# Mutating a minibinder against a cyanobacterial tetraphosphatase

The target is bis(5'-nucleosyl)-tetraphosphatase (symmetrical) from Cyanobacteriota.

Target sequence: MRDQVLTWLADNVPSSRLQHILRVEQMSVELAELHHLNAQQAAQAGLLHDLAKYFKPERLLQMARDNAIEVDPVCEAAPHLLHADVSAIVAQEQFGVKDEAVLEAIALHTLGREGMTPLSCVVFIADTIEPGRGDTPDLQALRNLSKQDLYKTVWLACDYSLKFLLESPRPIHQRMISTRNWAQQMSRKTTAKRESKTDCVNA

Starting binder sequence: MAYRGMALVDLYDELFEAVREAPLSKKHKSYGENPQVLEKAIQRAFERKGITSEEEQIEALAALVDEEAVEAVLEFIDS

In silico complex, binder last:
């Protein structure tokens, strides 16, 4: 399977995009191992996450509609936001992927979703912070955090992406905000559990 | 608005989106139709101009994105 996908990618995406995809695959595996998740699922989701990246807007819209993917007004105005959902369709139809956790991680890699699985968090994070994104202090801090706290990393990766979007004329999809706030809440629950456990000695 | 933390892959994407939406001559038509063809043309231009490091390439692409004119991209490729 992997060789078939690489051959297809070489014919369908520019080399810069292929290298990004390979870095996401590798980082997804590394994060999955660190967080005791399935590395093979992470590898598949990372390798397959951008299959539809360069599909024309009308093709993205048509494939979304043909597969009962919701096309809200933000996605209608910015069809490239559908590439994650359409990439999951391509993974299923072109490469026979049946693993729903892998397909979901692909579909959610751009915008996330509140309540998404740890596997989906890993792929979302890897797409945002893979080594080719740069070597700034902000990215170094996110990469260090990703090894320790997935939910806090999702929250701060959303903030990182939102900062760039605010300086851009592109629309911001509301689901990024829902993902960000959910991850923040999940991070706070984890911290409260640790502190509460420490504080219960004398009650 | 320089490259403001954009990765090389994102800068190629910005240029392709601009070129894809522009009216192009027959000489340049494939650049808007195929991102691989556009990227290869830019890479050949980098080689001719001695722009070899990733930092130099990011700076050059960011300058082209900041121009907001497809004609600047095509001149970069053709010169």
């Amino acid at each position: 399977m992997r060789d078939q996908v690489l051959t297809w990618l070489a014919d369908n995406v520019p080399s810069s995009r292929l290298q990004h995809i390979l870095r996401v695959e590798q980082m997804s595996v590394e994060l999955a191992e660190l967080h005791h998740l399935n590395a093979q699922q992470a590898a598949q989701a990372g390798l397959l996450h951008d299959l539809a990246k360069y599909f024309k807007p009308e093709r993205l819209l048509q494939m979304a509609r043909d597969n009962a993917i919701e096309v809200d007004p933000v996605c209608e105005a910015a069809p490239h936001l559908l590439h994650a959902d359409v990439s999951a369709i391509v993974a299923q139809e072109q490469f026979g992927v049946k693993d729903e956790a892998v397909l979901e991680a692909i579909a959610l890699h751009t915008l996330g979703r509140e309540g998404m699985t740890p596997l989906s968090c890993v792929v979302f994070i890897a797409d945002t912070i893979e080594p080719g994104r740069g070597d700034t202090p902000d990215l170094q801090a996110l990469r260090n955090l990703s090894k320790q706290d997935l939910y806090k990393t999702v929250w701060l990766a959303c903030d990182y992406s939102l900062k760039f979007l605010l300086e851009s004329p592109r629309p911001i999809h509301q689901r990024m905000i829902s993902t960000r706030n959910w991850a923040q809440q999940m991070s706070r629950k984890t911290t409260a559990k640790r502190e509460s456990k420490t504080d219960c000695v004398n009650a | 608005m320089a490259y403001r933390g954009m990765a090389l892959v994102d800068l190629y994407d910005e240029l392709f989106e601009a070129v894809r939406e522009a009216p192009l001559s027959k000489k340049h038509k494939s650049y808007g139709e195929n991102p691989q063809v556009l990227e290869k043309a830019i890479q050949r231009a980098f080689e001719r101009k001695g722009i070899t490091s990733e930092e130099e390439q990011i700076e050059a692409l960011a300058a082209l994105v900041d121009e907001e004119a497809v004609e600047a991209v095509l001149e970069f490729i053709d010169s």

The structures here are computed, so every effect on binding is a prediction and not a measurement.

Mutant 1. Would p.Pro35Leu + p.Glu39Tyr be a step backward from the starting binder, our first baseline? Prediction: Yes, binding worsens greatly. In the baseline's helix 3, Pro35 rests against target Pro14 and Tyr54, while Glu39 touches target Pro14 and hydrogen-bonds to the backbones and side chains of target Ser15 and Ser16. The mutant cannot be placed reliably on the target. A carboxylate suits these serines at the start of a helix, and tyrosine probably cannot replace it, though either mutation could be responsible.

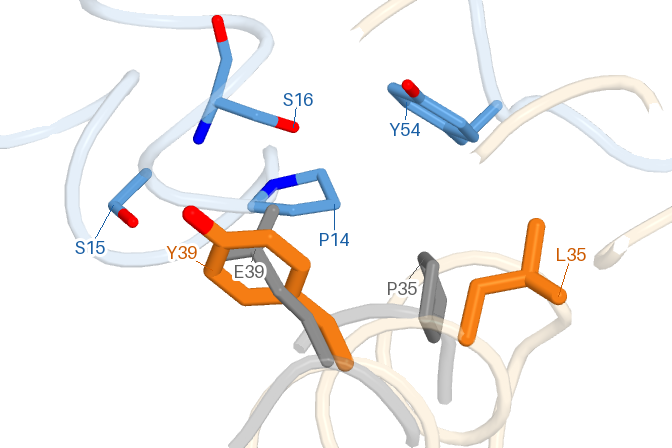
The p.Pro35Leu + p.Glu39Tyr mutations are overlaid near target Pro14, Ser15, Ser16 and Tyr54, with old side chains gray, new ones orange and target residues blue. Here and below, any dashes link polar atoms that lie close in one sampled model; the discussion ignores those that don't recur across predictions.

Mutant 2. Say we engineer p.Ala2Ile + p.Gly5Gln into the binder: gain, loss, or no real change in binding? Prediction: Gain. In the binder's opening loop, Ala2 has no lasting contact, whereas Ile2 lies against target Phe164 and Glu167. Gly5 grazes target Arg133 and Phe164, and Gln5 only the former. Added nonpolar contact may help, but neither mutation is tested alone. Both enter the baseline.

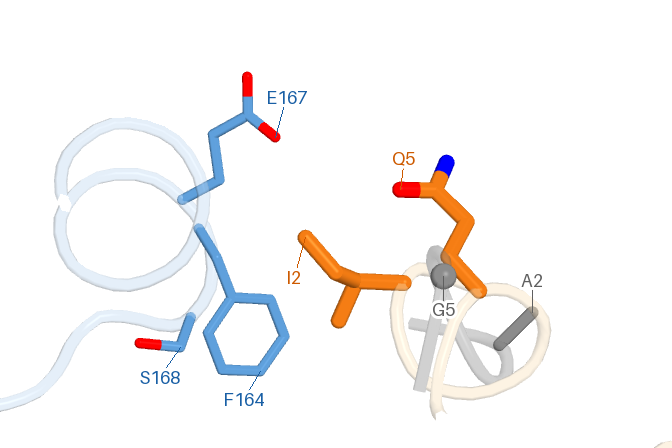
The p.Ala2Ile + p.Gly5Gln mutations are overlaid near target Phe164, Glu167 and Ser168.

Mutant 3. What does p.Glu39His + p.Gln43Ser do to affinity? Prediction: Lowers it sharply. His39 still touches target Pro14 and bonds to the Ser16 side chain, but loses the other three serine hydrogen bonds. Binder position 43 gives up a faint contact with target Ser15, and binder Tyr12 leaves target Ser16. The thinned hydrogen-bond network is the likeliest cause.

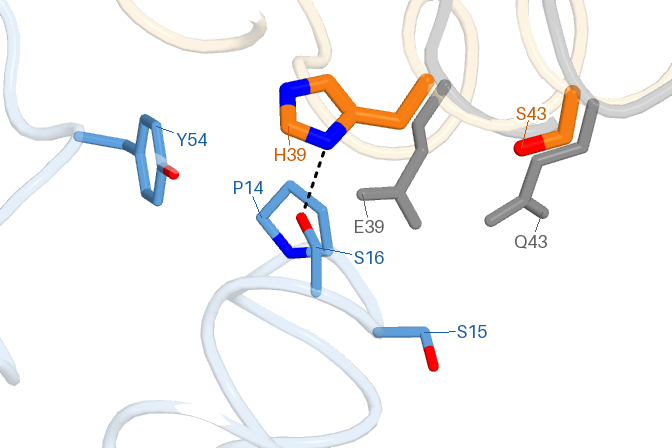
The p.Glu39His + p.Gln43Ser mutations appear with target Pro14, Ser15, Ser16 and Tyr54.

Mutant 4. Is binding impaired by p.Pro35Met + p.Gln36Asp? Prediction: Yes, severely. Met35 keeps target Tyr54 but loses Pro14. Gln36 hydrogen-bonds to the backbone of target Ala10 and Val13, whereas the shorter Asp36, lacking an amide donor, turns to target Pro14 and Ser15. Binder Glu39 loses those same two partners, suggesting that the aspartate displaces it. New contacts elsewhere do not compensate.

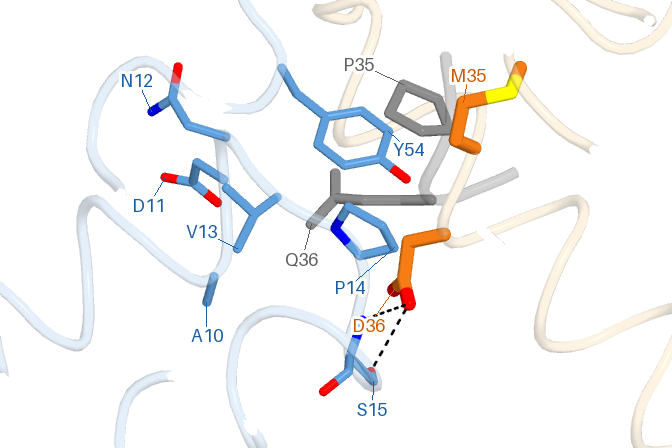
The p.Pro35Met + p.Gln36Asp mutations appear with target Ala10 through Ser15 and Tyr54.

Mutant 5. How would you evaluate the effect of p.Ile2Ala + p.Tyr12Ile on affinity? Prediction: Affinity decreases. Ala2 loses target Phe164 and only brushes Glu167. In helix 1, Tyr12 lies against target Ser16, which the smaller isoleucine scarcely reaches. Both mutations remove packing, so both may contribute.

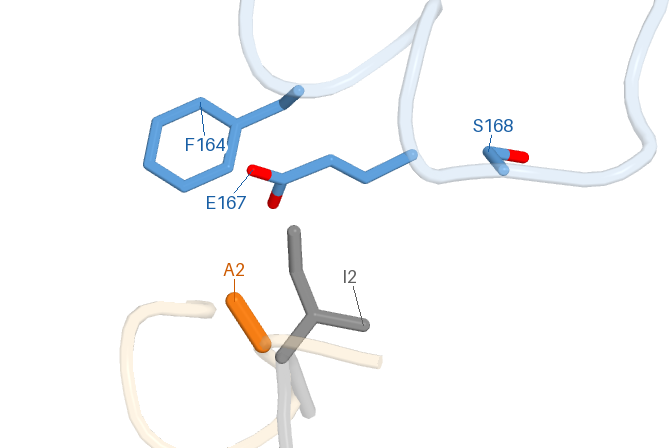
The p.Ile2Ala mutation appears with target Phe164, Glu167 and Ser168.

Mutant 6. Is the p.Arg20Lys + p.Gln43Tyr mutant a stronger or weaker binder than the baseline? Prediction: Much weaker. Arg20 in helix 1 skims target Tyr54 through Pro57, while lysine keeps the charge but makes no steady contact. Binder position 43 trades a light touch on target Ser15 for one on Ser16. Such marginal contacts do not explain so large a loss.

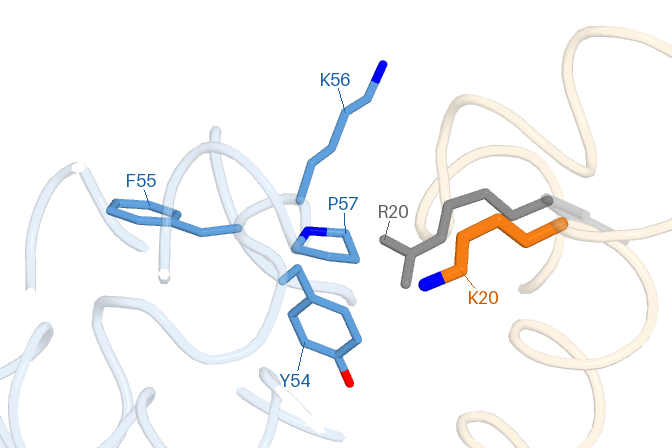
The p.Arg20Lys mutation appears with target Tyr54, Phe55, Lys56 and Pro57.

Mutant 7. Would p.Gln5Tyr + p.Asp13Met be a step backward? Prediction: Yes, binding worsens. Asp13 in helix 1 forms a salt bridge with target Arg17 and both hydrogen-bonds to and leans on target Tyr54. Methionine retains only the packing. Tyr5 gains contact with target Phe164, but apparently too little to offset the lost polar pairing.

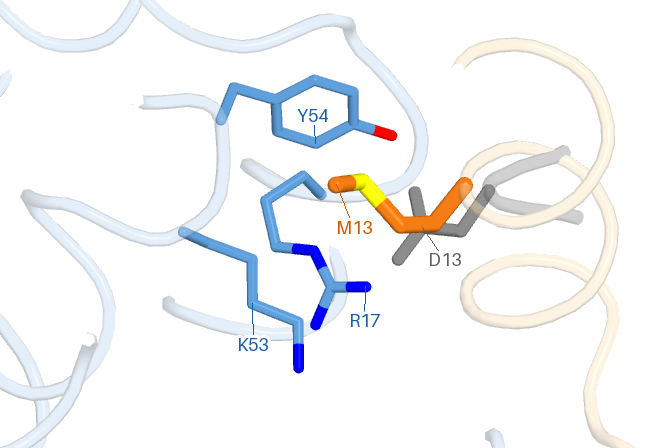
The p.Asp13Met mutation appears with target Arg17, Lys53 and Tyr54.

Mutant 8. Say we introduce p.Val9Pro + p.Glu14Leu: gain, loss, or no real change in binding? Prediction: Loss. Pro9 meets target Ser16, Arg17 and His20, as valine does. Leu14 gives up glutamate's salt bridge with target Arg170 and hardly reaches that residue. Proline lacks a backbone hydrogen-bond donor and may strain helix 1, but this pair cannot separate the two effects.

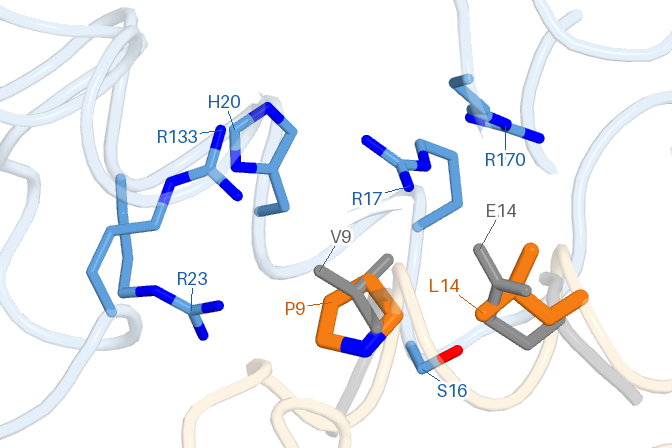
The p.Val9Pro + p.Glu14Leu mutations appear with target Ser16, Arg17, His20 and Arg170.

Mutant 9. What does p.Val9Asp + p.Glu39Ile do to affinity? Prediction: Lowers it drastically. No dependable binding arrangement emerges, so the new contacts are unknown. Asp9 puts a charge where valine nestles against target Ser16, Arg17 and His20, and the Ile39 side chain cannot hydrogen-bond to the target serines. Either mismatch could undo the interface.

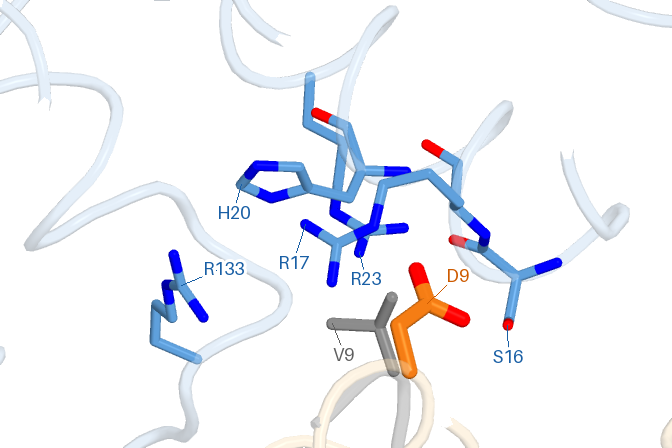
The p.Val9Asp mutation is overlaid near target Ser16, Arg17 and His20.

Mutant 10. Is binding impaired by p.Ala7Trp + p.Arg20Phe? Prediction: Yes, badly. Ala7 in the opening loop sits against target Arg133, while tryptophan spreads over Gly132 through Gly134. Phe20 replaces arginine's glancing contacts with packing against target Pro57. The binder shifts, and its Asp13 no longer leans on target Tyr54. The bulky rings may gain their contacts at the expense of overall fit.

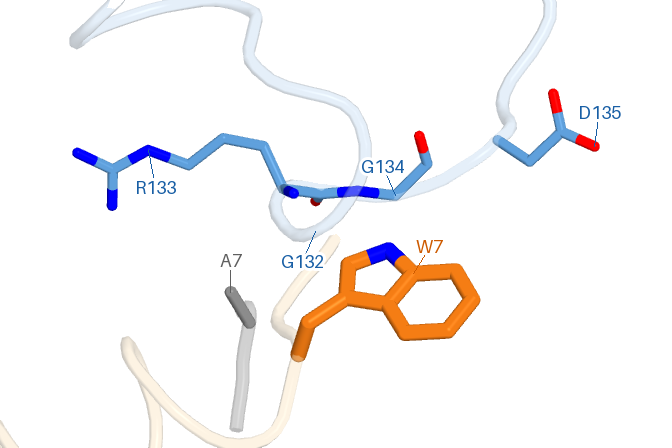
The p.Ala7Trp mutation appears with target Gly132 through Asp135.

Mutant 11. What is your assessment of the effect of p.Asp13Asn + p.Glu54Val on affinity? Prediction: Affinity decreases. Asn13 stays against target Tyr54 but loses the hydrogen bond to it and the salt bridge to target Arg17. In helix 4, Val54 drops a faint contact with target Gly132, and binder Glu39 also loses a bond to target Ser15. Since asparagine closely matches aspartate in shape, charge probably matters here, consistent with mutant 7.

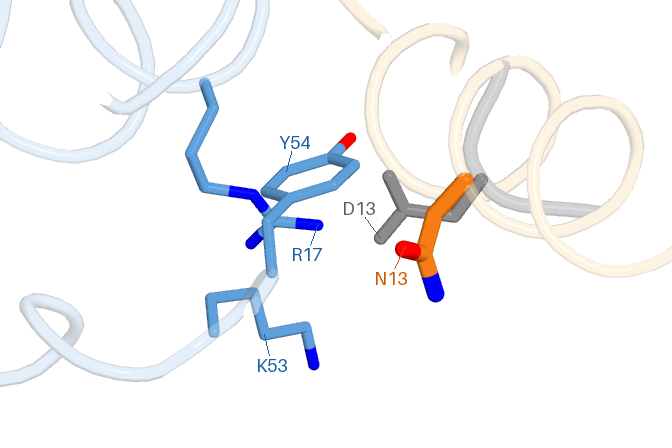
The p.Asp13Asn mutation appears with target Arg17, Lys53 and Tyr54.

Mutant 12. Is the p.Ile2Ala + p.Ala22Lys mutant stronger or weaker than the baseline? Prediction: Neither, about on par. Ala2 loses the packing against target Phe164 and Glu167, and binder loop position 22 has no steady contact before or after. Unless lysine compensates in some unseen way, Ile2 matters less than mutant 2 suggests. The baseline stays unchanged.

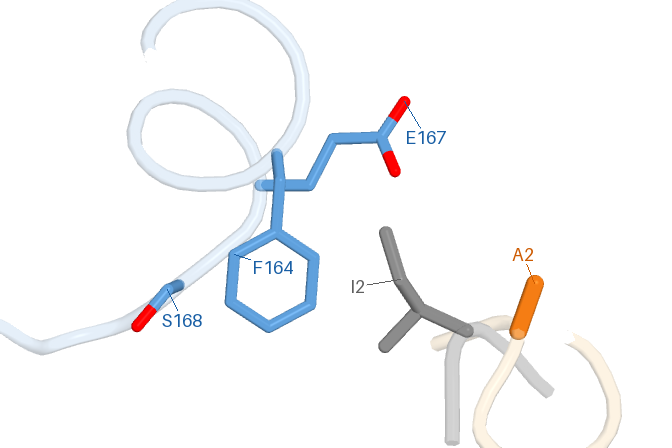
The p.Ile2Ala mutation is shown beside target Phe164, Glu167 and Ser168.

Mutant 13. Would p.Tyr12Thr + p.Pro35Leu set this binder back? Prediction: Yes, binding worsens greatly. The mutations replace Tyr12, which covers target Ser16, and Pro35, which fits against target Pro14 and Tyr54. As with the earlier Leu35 mutant, no reliable placement results. That hints at a need for compact, rigid proline, though leucine is never tested alone.

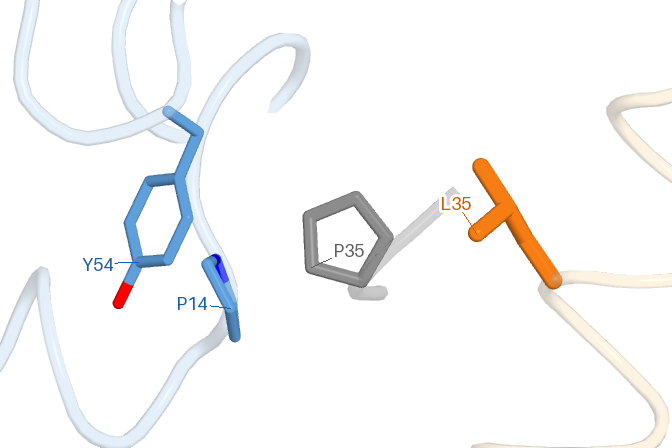
The p.Pro35Leu mutation is overlaid near target Pro14 and Tyr54.

Mutant 14. Suppose we make p.Met6Val + p.Gln36Asn: gain, loss, or no real change in binding? Prediction: A large loss. Loop residue Val6 keeps methionine's contact with target Phe164. Asn36 retains the backbone bond to target Val13, misses Ala10, and moves its packing from Val13 to Pro14. The binder shifts, and its Ile2 leaves target Phe164. Glutamine's extra length may be needed to reach both backbone sites.

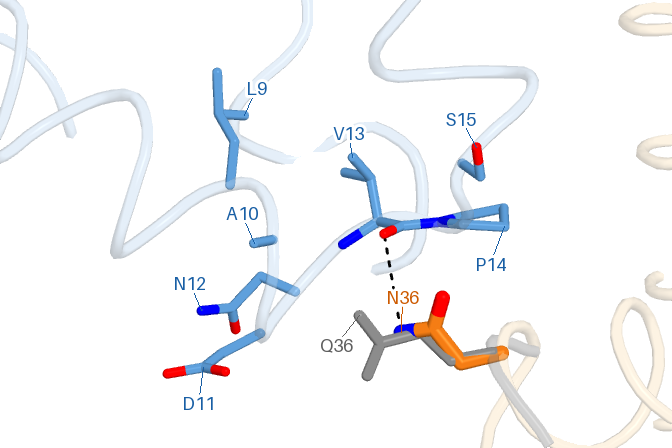
The p.Gln36Asn mutation appears with target Leu9 through Ser15.

Mutant 15. What does p.Ala7Gln + p.Glu14Tyr do to affinity? Prediction: Lowers it steeply. Gln7 keeps alanine's contact with target Arg133, bonds to its backbone and reaches Gly132. Tyr14 trades the salt bridge with target Arg170 for packing and a hydrogen bond, while binder Glu17 takes over the bridge. These richer contacts do not explain the loss, although both mutants that enlarge Ala7 fare poorly.

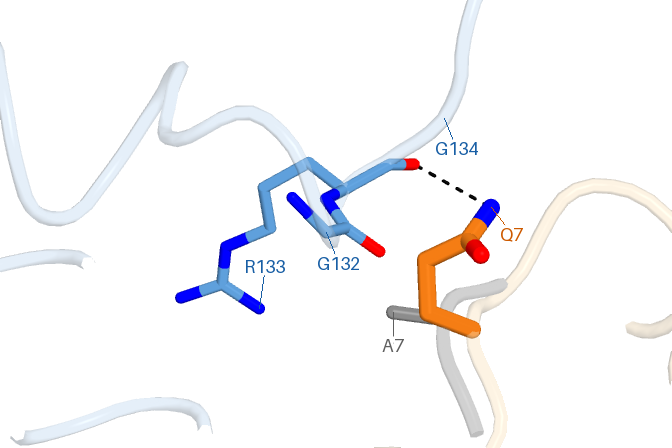
The p.Ala7Gln mutation appears with target Gly132, Arg133 and Gly134.

Mutant 16. How would you judge the effect of p.Ile2Ala + p.Tyr12Gly on affinity? Prediction: Affinity decreases. Ala2 keeps only a light touch on target Glu167, Gly12 loses target Ser16, and binder Val9 leaves target His20. Because Ala2 is tolerated in mutant 12, suspicion falls on glycine, which removes the aromatic ring and may loosen helix 1.

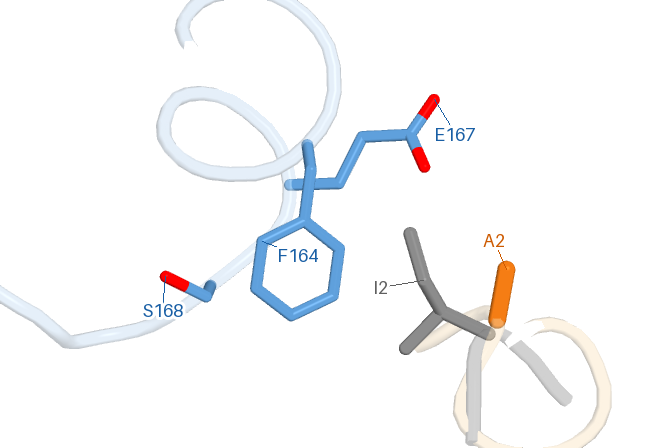
The p.Ile2Ala mutation is drawn with target Phe164, Glu167 and Ser168.

Mutant 17. Is the p.Glu14Leu + p.Glu68Asp mutant stronger or weaker than the baseline? Prediction: Stronger. Leu14 lies against target Arg170, binder Glu17 takes over the salt bridge, and binder Arg20 bonds to the backbone of target Tyr54. Binder loop position 68 has no steady contact either way. Arginine can suit both a nonpolar neighbor and an acid, which may explain the gain, though a similar arrangement does not rescue mutant 15 and Asp68 may contribute. The result also points to Pro9 as the liability in mutant 8. Both new mutations are kept.

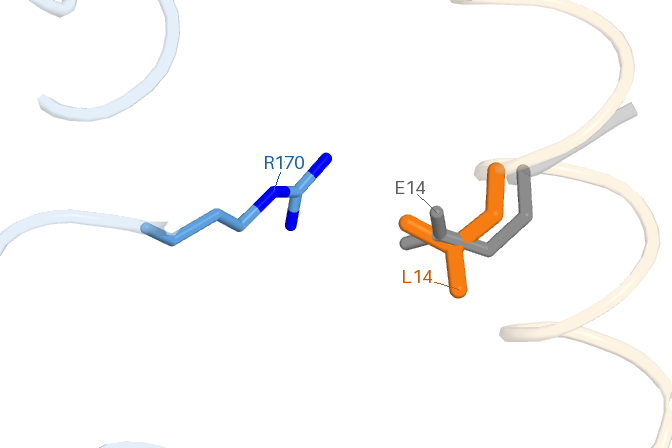
The p.Glu14Leu mutation appears with target Arg170.

The best design overall is mutant 17, carrying p.Ala2Ile + p.Gly5Gln + p.Glu14Leu + p.Glu68Asp. Its interface is modeled with confidence, and it is predicted to bind better than the start.

Final sequence: MIYRQMALVDLYDLLFEAVREAPLSKKHKSYGENPQVLEKAIQRAFERKGITSEEEQIEALAALVDEDAVEAVLEFIDS

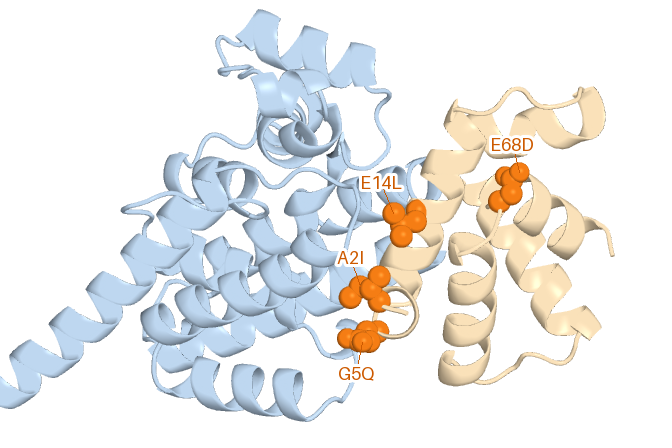
The final complex shows the target in pale blue and the binder in pale orange, with side chains changed from the start as orange spheres.

The predictions favor a binder that keeps Pro35, Gln36 and Glu39 in helix 3: a compact ring against target Pro14 and Tyr54, a long amide for the backbone of Ala10 and Val13, and a carboxylate for Ser15 and Ser16. In helix 1 they favor nonpolar Val9 and aromatic Tyr12 around target Ser16, acidic Asp13 for target Arg17 and Tyr54, Leu14 with Glu17 at target Arg170, and Arg20 near target Tyr54. Binder Asp10 and Phe16 engage target Arg133 and Tyr54 respectively, but are untested. In the opening loop, small Ala7 appears to suit target Arg133, while Ile2 and Gln5 add contact with target Phe164, of uncertain individual value.

Since all mutations come in pairs, these preferences are inferences. The predictions argue against altering the helix 3 trio, neutralizing Asp13, shrinking Tyr12, replacing Arg20, enlarging Ala7, or putting proline or aspartate at binder position 9, even when the mutant gains contacts.